A binder for this site on a response regulator from Kouleothrix sp. faces a mixed chemical problem: greasy methionines and a tryptophan share a largely helical surface with charged arginines and aspartates. How do you cover the former while satisfying the latter? All structures and binding effects here are computed, not measured.

The target sequence is: MSMILVVEDDPMNRDMLVRRLIWEGYQVITAINGAQAVELACDQHPDLILMDVGIPVLNGWQATRQLKSHPLAGDIPIIILTAYALSEDRLASLDSGCDDYETKPINFSQLLEKMKRCLALKQSAQRRAKV

The starting design, a 93-residue minibinder, is: PSPLEKPEEALHQMFQSAKEMAKSGLVSEKLKKEFEEIEKEYEEVKNEYFDYMDKYGYKEGSDEGKKILKKMFDVLEKFKDLMDKMIEEKKKQ

Predicted structure:
């Protein structure tokens, strides 16, 4: 059972994401800002992070960059959730080092496929390193 | 931006998730019927929201806007409770 860290400060969006992911068979932990996300990623070692861009203090792009450079959390795949499909936001998401992104309103079929792909790539890399 | 816009977006997303779960083939007829009842309330609130926006636009703080907001939160809470029931029912399978 894969564990997902959901980083979202809006309680209504967080409630929806948590319930839908639990329904799909994931274990879910939550953070409401970027600093909390970094702490939980290092402490709980989630298998994937869903990172909302619009979180306070340390925004989702900044948090993604910090996580990707972190010695304990840098291998955790990160999918950015963004309200804007503008080319500037897309470029900023890619520049953060994220593994993929999804625009709001969330298409769950599409998000779940991206999550499965990211998790499968991590598992394949772990198998190769074991040899 | 209207104080109703974010709650409407959240209600719409919750409705879509609850609908997909209810129509998955993994949910009892009892919970499917409960979804259908809540869906009727959702459609009524959605129509009130769009009628309000057509009439008043993005006005803040009106009494009509506050009543619609309360109805939105009531329906959103019903979807949350239903999704929790569907999750619990699935765990027992």
């Amino acid at each position: 059972m894969s564990m997902i860290l959901v980083v979202e400060d809006d309680p209504m969006n967080r409630d929806m994401l948590v319930r839908r992911l639990i329904w799909e068979g994931y274990q879910v932990i939550t953070a409401i800002n970027g600093a909390q996300a970094v702490e939980l990623a290092c402490d709980q070692h989630p298998d994937l992070i869903l990172m909302d861009v619009g979180i306070p203090v340390l925004n989702g792009w900044q948090a993604t960059r910090q996580l990707k450079s972190h010695p304990l959390a840098g291998d955790i795949p990160i999918i950015i959730l963004t309200a804007y499909a503008l080319s500037e936001d897309r470029l900023a998401s890619l520049d953060s080092g994220c593994d993929d992104y999804e625009t709001k309103p969330i298409n769950f079929s599409q998000l779940l496929e991206k999550m499965k792909r990211c998790l499968a790539l991590k598992q394949s890399a772990q198998r190769r390193a074991k040899v | 931006p209207s104080p109703l816009e974010k709650p409407e977006e959240a209600l719409h997303q919750m409705f879509q998730s609850a609908k997909e779960m209810a129509k998955s083939g993994l949910v009892s007829e009892k919970l499917k019927k409960e979804f259908e009842e809540i869906e009727k309330e959702y459609e009524e609130v959605k129509n009130e929201y769009f009628d309000y926006m057509d009439k008043y636009g993005y006005k803040e703080g009106s009494d009509e806007g506050k009543k619609i907001l309360k109805k939105m939160f009531d329906v959103l809470e019903k979807f949350k409770d239903l999704m929790d029931k569907m999750i619990e029912e699935k765990k027992k399978q």

The binder meets the target through its first and third helices and a loop. Each round mutates the template, meaning the best design so far, and is judged against it.

In round 1, binder Phe15 has no steady target contact, and Phe73 rests on target Met12. Does p.Phe15Tyr/p.Phe73Tyr improve predicted binding?

Result: Yes, predicted binding goes up, and both mutations enter the template. Tyr15 remains off the interface and Tyr73 stays on Met12. The contacts don't explain the gain, and neither mutation can be credited alone.

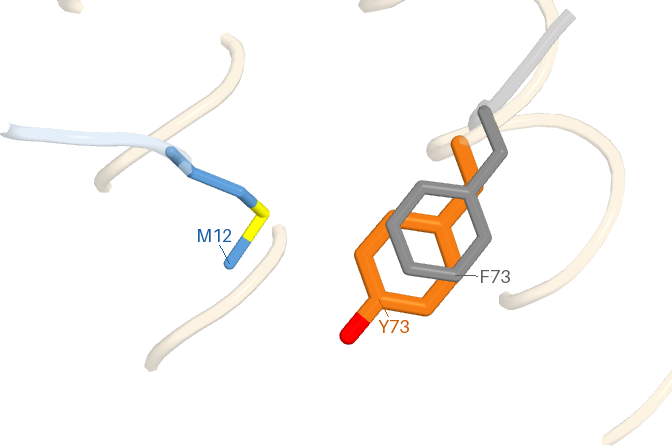
p.Phe73Tyr beside target Met12, with the old side chain gray, the new one orange and target residues blue. Dashes in these pictures mark polar contacts in a single prediction; the discussion ignores those that don't recur across predictions.

In round 2, binder Lys23 makes no lasting contact with the target. Is p.Lys23Glu predicted to enhance affinity, reduce it or leave it alone?

Result: Affinity-enhancing in the model, so it joins the template. Binder Glu23 makes no lasting contact either, suggesting an indirect effect, perhaps through overall charge.

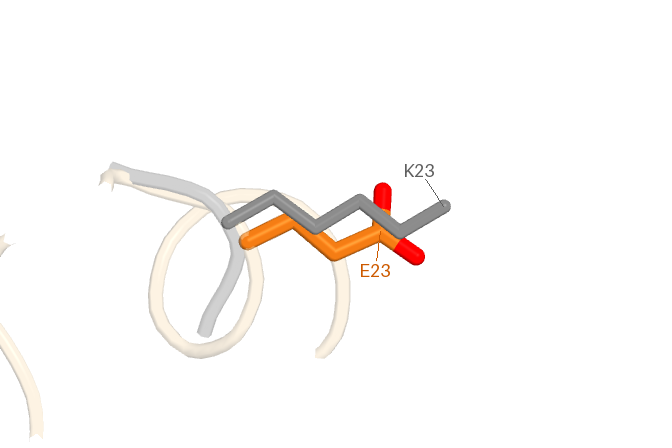
p.Lys23Glu, with no target residue close enough to draw.

In round 3, binder Met14 lies against target Asp15 and Met16. Is p.Met14Arg bad news for predicted binding?

Result: Yes, predicted binding suffers badly. Arg14 trades that packing for a hydrogen bond to the backbone of target Met12. Binder Glu5 also hydrogen-bonds to target Asn13 but nears the like-charged Asp10. Losing nonpolar cover on Met16 probably costs more than these bonds repay.

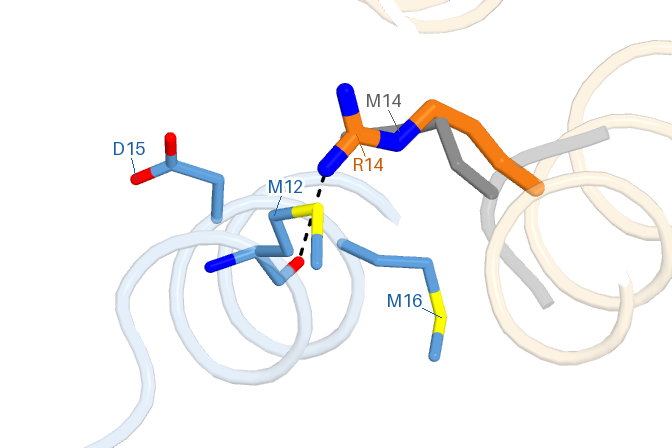
p.Met14Arg with target Met12, Asp15 and Met16.

In round 4, binder Lys80 touches target Asp15 and Arg19, forming a salt bridge with the first despite sharing the second's charge. Does p.Lys80Glu strengthen modelled binding?

Result: No, it is predicted to bind far worse. Glu80 bridges to Arg19 but now sits near the like-charged Asp15, and binder Ser17 leaves target Met16. Pairing with Asp15 seems more valuable, perhaps because binder Asp84 already serves Arg19.

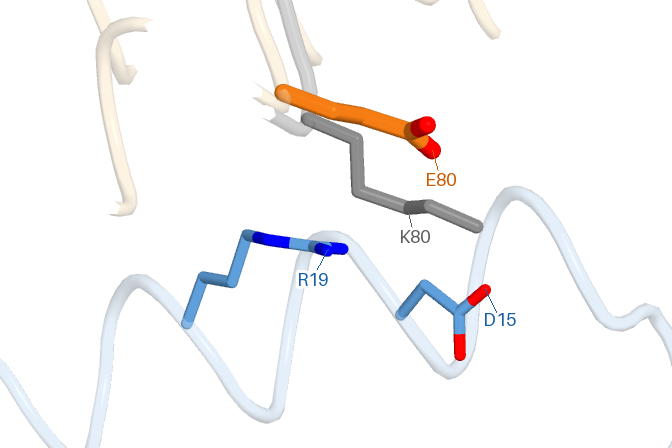
p.Lys80Glu with target Asp15 and Arg19.

In round 5, binder loop residue Ser24 only grazes target Trp23. How would you categorise the predicted effect of p.Ser24Val?

Result: Strongly affinity-reducing in the model. Val24 gets no better hold on Trp23, and binder Leu26 loses its contact with the ring. A branched side chain may distort the loop.

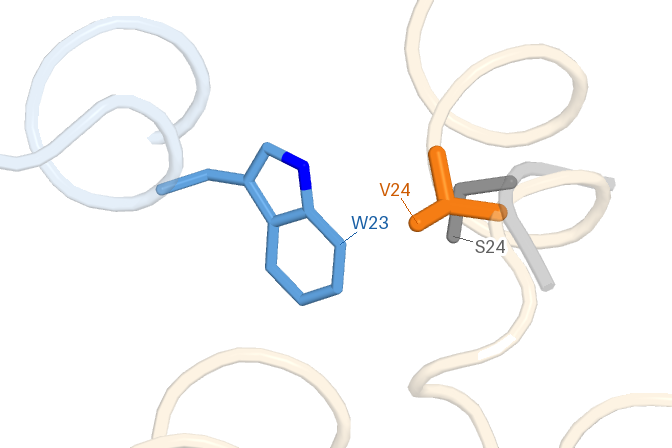
p.Ser24Val with target Trp23.

Round 6 returns to binder Ser24, at the edge of target Trp23. Does p.Ser24Met spell trouble for predicted binding?

Result: Yes, predicted binding suffers, though less than with valine. Met24 does settle against Trp23, so extra contact is not enough. The loop may prefer a small, polar residue here.

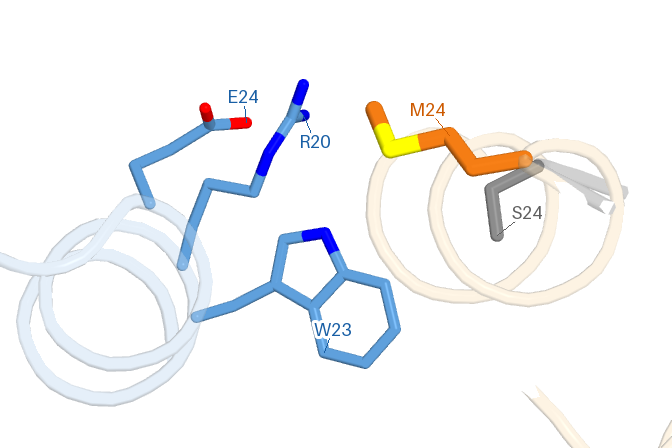
p.Ser24Met with target Arg20, Trp23 and Glu24.

Round 7 revisits binder Lys80, between target Asp15 and Arg19. Is p.Lys80Arg expected to tighten binding?

Result: No, predicted binding stays about the same, and the template keeps lysine. Arg80 preserves the same contacts, including the Asp15 salt bridge, while binder Gln13 picks up target Ile106. Positive charge appears to be what counts at position 80.

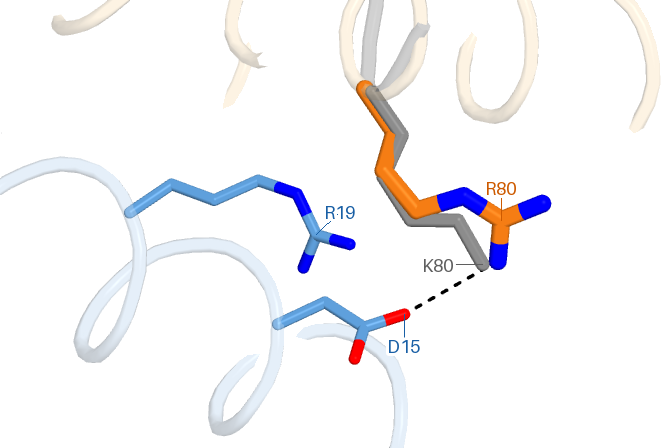
p.Lys80Arg with target Asp15 and Arg19.

In round 8, binder Ser24 brushes target Trp23, while binder Lys90 lies against that residue and hydrogen-bonds to its backbone. Where does p.Ser24Glu/p.Lys90Thr fall: enhancing, reducing or neutral for predicted affinity?

Result: Sharply affinity-reducing in the model, which cannot place the binder reliably. Threonine may be too short to replace lysine, and glutamate may upset the loop, but their effects cannot be separated.

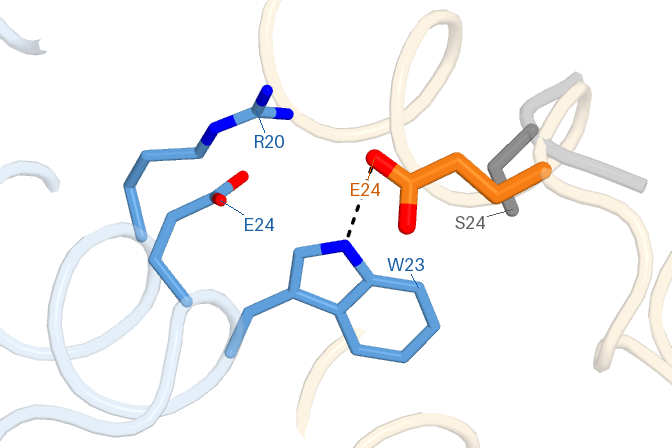
p.Ser24Glu with target Arg20, Trp23 and Glu24.

In round 9, binder Met21 nestles against target Arg20 and Trp23. Is p.Met21Tyr a setback for modelled binding?

Result: Yes, predicted binding falls steeply, and no trustworthy bound arrangement emerges. A rigid ring may not fit where flexible methionine does.

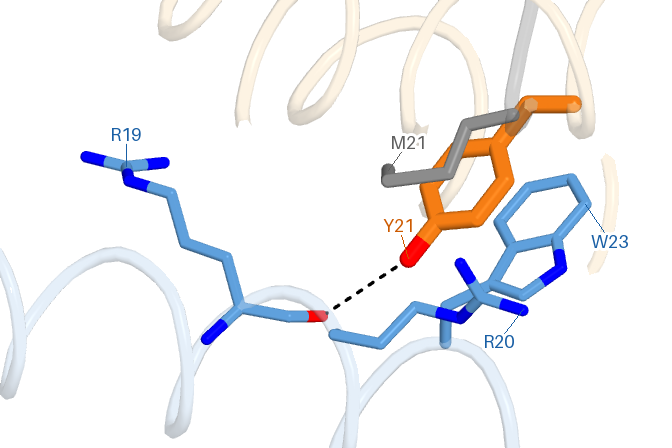
p.Met21Tyr with target Arg19, Arg20 and Trp23.

In round 10, binder Ser17 touches target Met16, and binder Met86 touches target Trp23. Does p.Ser17Met/p.Met86Tyr raise predicted affinity?

Result: No, it is predicted to bind much worse. Met17 reaches target Met16, Arg20 and Phe108, and Tyr86 stays on Trp23. However, binder Glu20 and Asp84 stop packing against target Arg20 and Arg19, respectively. Added bulk from either mutation may prop the surfaces apart.

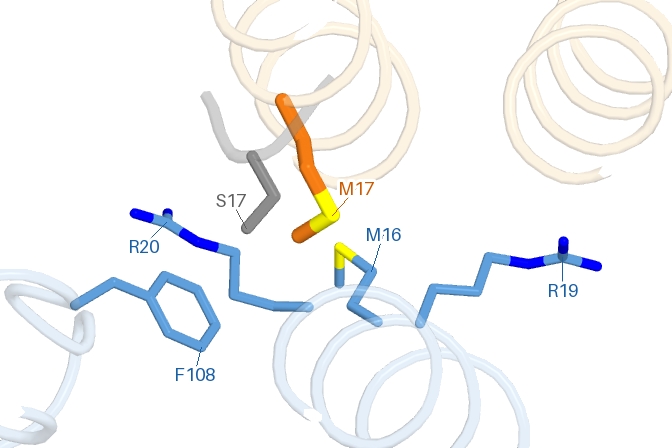
p.Ser17Met with target Met16, Arg19, Arg20 and Phe108.

Round 11 returns to binder Met14, which covers target Asp15 and Met16. Which category of predicted effect fits p.Met14Glu?

Result: Affinity-reducing in the model. Glu14 keeps only Met16. Binder Ser17 loses its packing on that residue, and binder Glu20 and Met21 lose theirs on target Arg20. Since both charges fare worse, position 14 likely needs a nonpolar side chain.

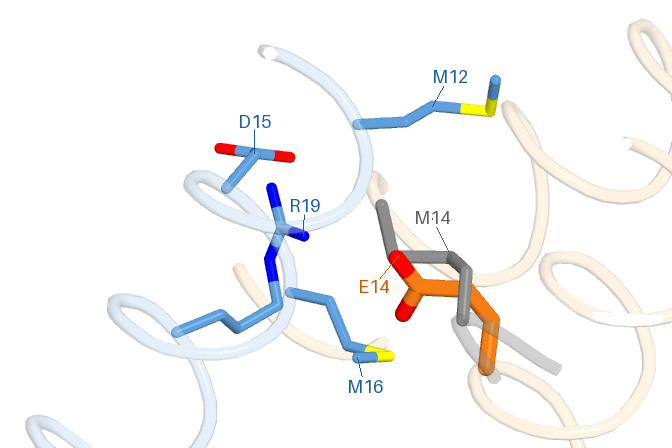
p.Met14Glu with target Met12, Asp15, Met16 and Arg19.

In round 12, binder loop residue Leu26 leans on target Trp23. Is p.Leu26Phe bad news for predicted affinity?

Result: No, the prediction is neutral, and leucine stays. Phe26 also leans on Trp23, apparently doing the same job.

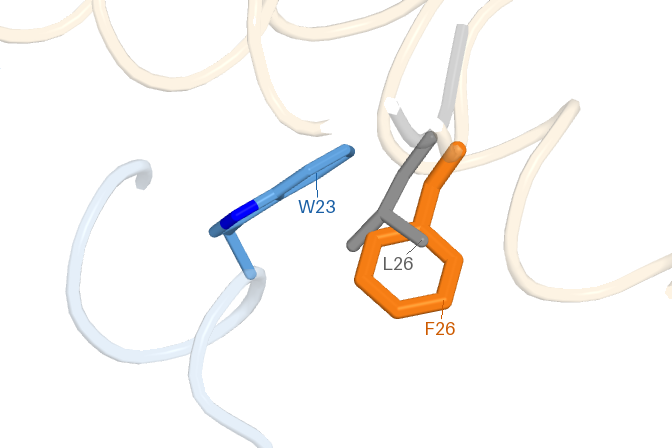
p.Leu26Phe with target Trp23.

In round 13, binder Leu76 sits against target Met12. Does p.Leu76Arg make for better modelled binding?

Result: No, predicted binding is about level, so the template stands. Arg76 keeps Met12 and adds a salt bridge to target Asp15, while binder Gln13 gains target Ile106. The cost of immobilising and desolvating a long, charged side chain may cancel the benefit.

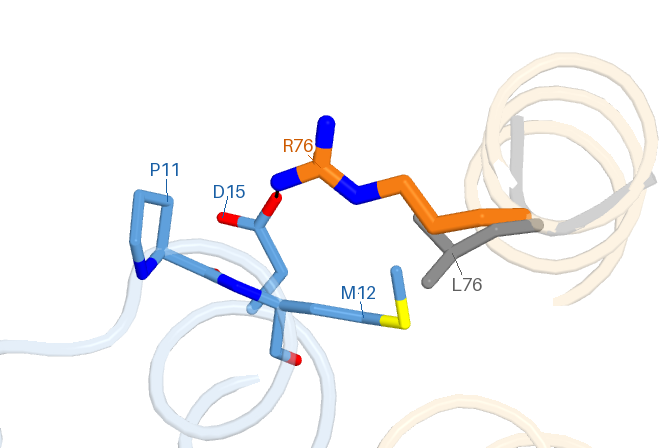
p.Leu76Arg with target Pro11, Met12 and Asp15.

Round 14 revisits binder Met21, against target Arg20 and Trp23. Does p.Met21Ser count as enhancing, reducing or neutral for predicted affinity?

Result: Heavily affinity-reducing in the model. Ser21 touches and hydrogen-bonds to Trp23 but loses Arg20. Binder Ser17 and Glu20 also lose their packing on target Met16 and Arg20, respectively. Serine seems too small for a space where tyrosine seems too bulky.

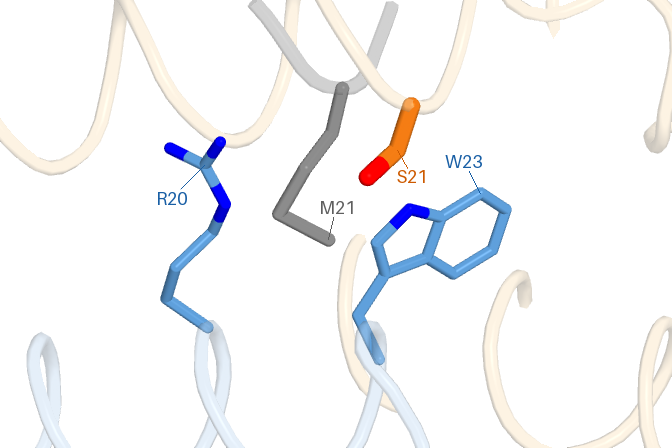
p.Met21Ser with target Arg20 and Trp23.

In round 15, binder Gln13 fits against target Met16 and Pro105, and binder Leu26 against target Trp23. Does p.Gln13Arg/p.Leu26Lys hurt predicted binding?

Result: Yes, predicted binding suffers greatly. Lys26 still lies on Trp23, but Arg13 only skims target Asn13, Met16 and Pro105. The looser fit at binder position 13 is a plausible cause, though neither mutation is tested alone.

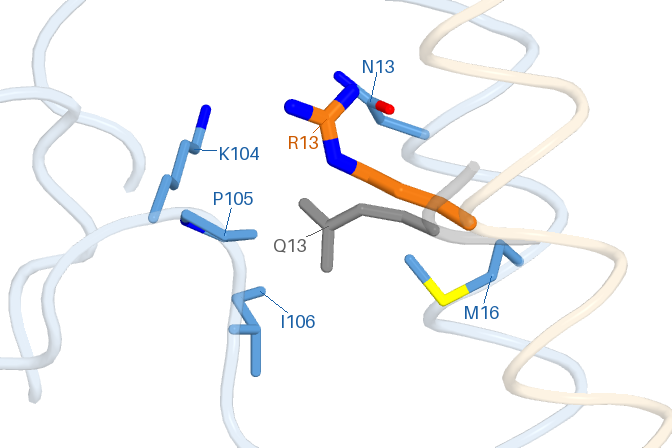
p.Gln13Arg with target Asn13, Met16, Lys104, Pro105 and Ile106.

Round 16 again takes binder Leu26, resting on target Trp23. Is p.Leu26Met expected to bind better?

Result: No, predicted binding hardly moves, and leucine is retained. Met26 maintains the Trp23 contact, as phenylalanine does, suggesting that several hydrophobic shapes will serve.

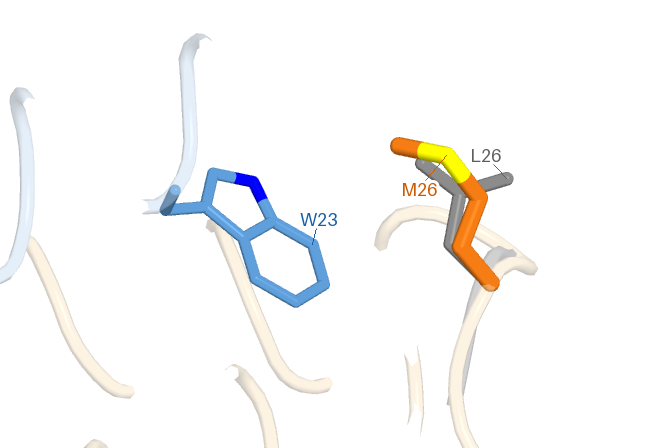
p.Leu26Met with target Trp23.

Round 17 returns to binder Leu76, which contacts target Met12. How would you classify the predicted effect of p.Leu76His?

Result: Affinity-enhancing in the model, and it enters the template. His76 packs against target Met12 and Asp15 and hydrogen-bonds to the latter, although binder Glu77 now lies near that like charge. The compact ring may engage Asp15 at less cost than arginine does.

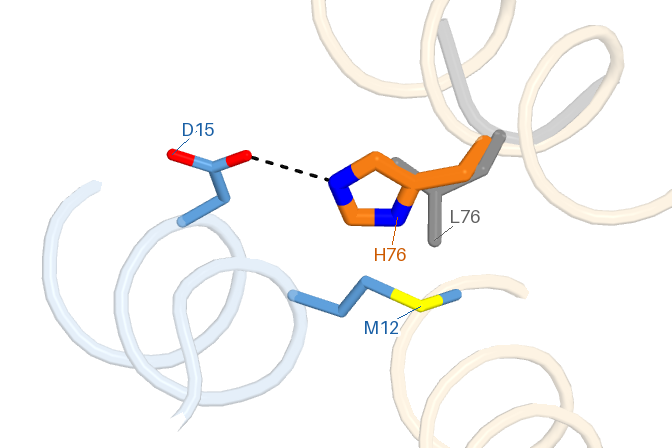
p.Leu76His with target Met12 and Asp15.

The best design overall carries p.Phe15Tyr/p.Lys23Glu/p.Phe73Tyr/p.Leu76His. It is predicted to bind far better than the start, with a confidently modelled interface.

Its sequence is: PSPLEKPEEALHQMYQSAKEMAESGLVSEKLKKEFEEIEKEYEEVKNEYFDYMDKYGYKEGSDEGKKILKKMYDVHEKFKDLMDKMIEEKKKQ

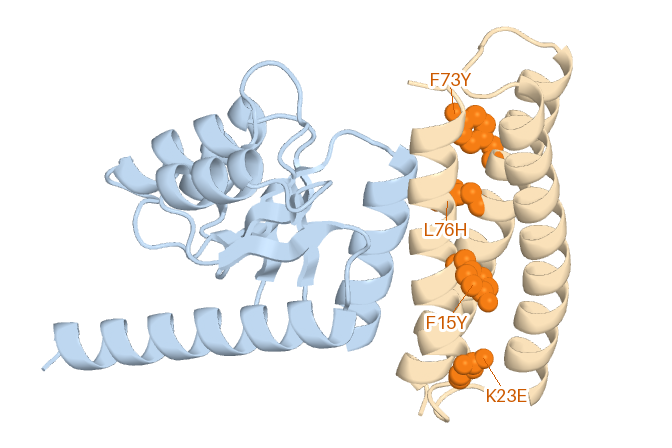
The final complex, with the target pale blue, the binder pale orange and side chains that differ from the start as orange spheres.

So what does this target want? The predictions favor nonpolar cover for its methionines: binder Ala10, Tyr73 and His76 on Met12, and binder Met14 on Met16, with a small Ser17 alongside. Binder Gln13 meets target Pro105 and hydrogen-bonds to the Ile106 backbone. Target Trp23 is surrounded by binder Met21, Val27, Ile87, Lys90 and a hydrophobic residue at 26.

Among the charges, the predictions favor histidine at binder position 76 and lysine or arginine at 80 for target Asp15, while binder Asp84 and Glu20 pair with target Arg19 and Arg20, respectively. On the binder, they argue against charge at 14, an acid at 80, tyrosine or serine at 21, and larger residues at 24. A new contact is a poor bargain when it loosens the packing around it.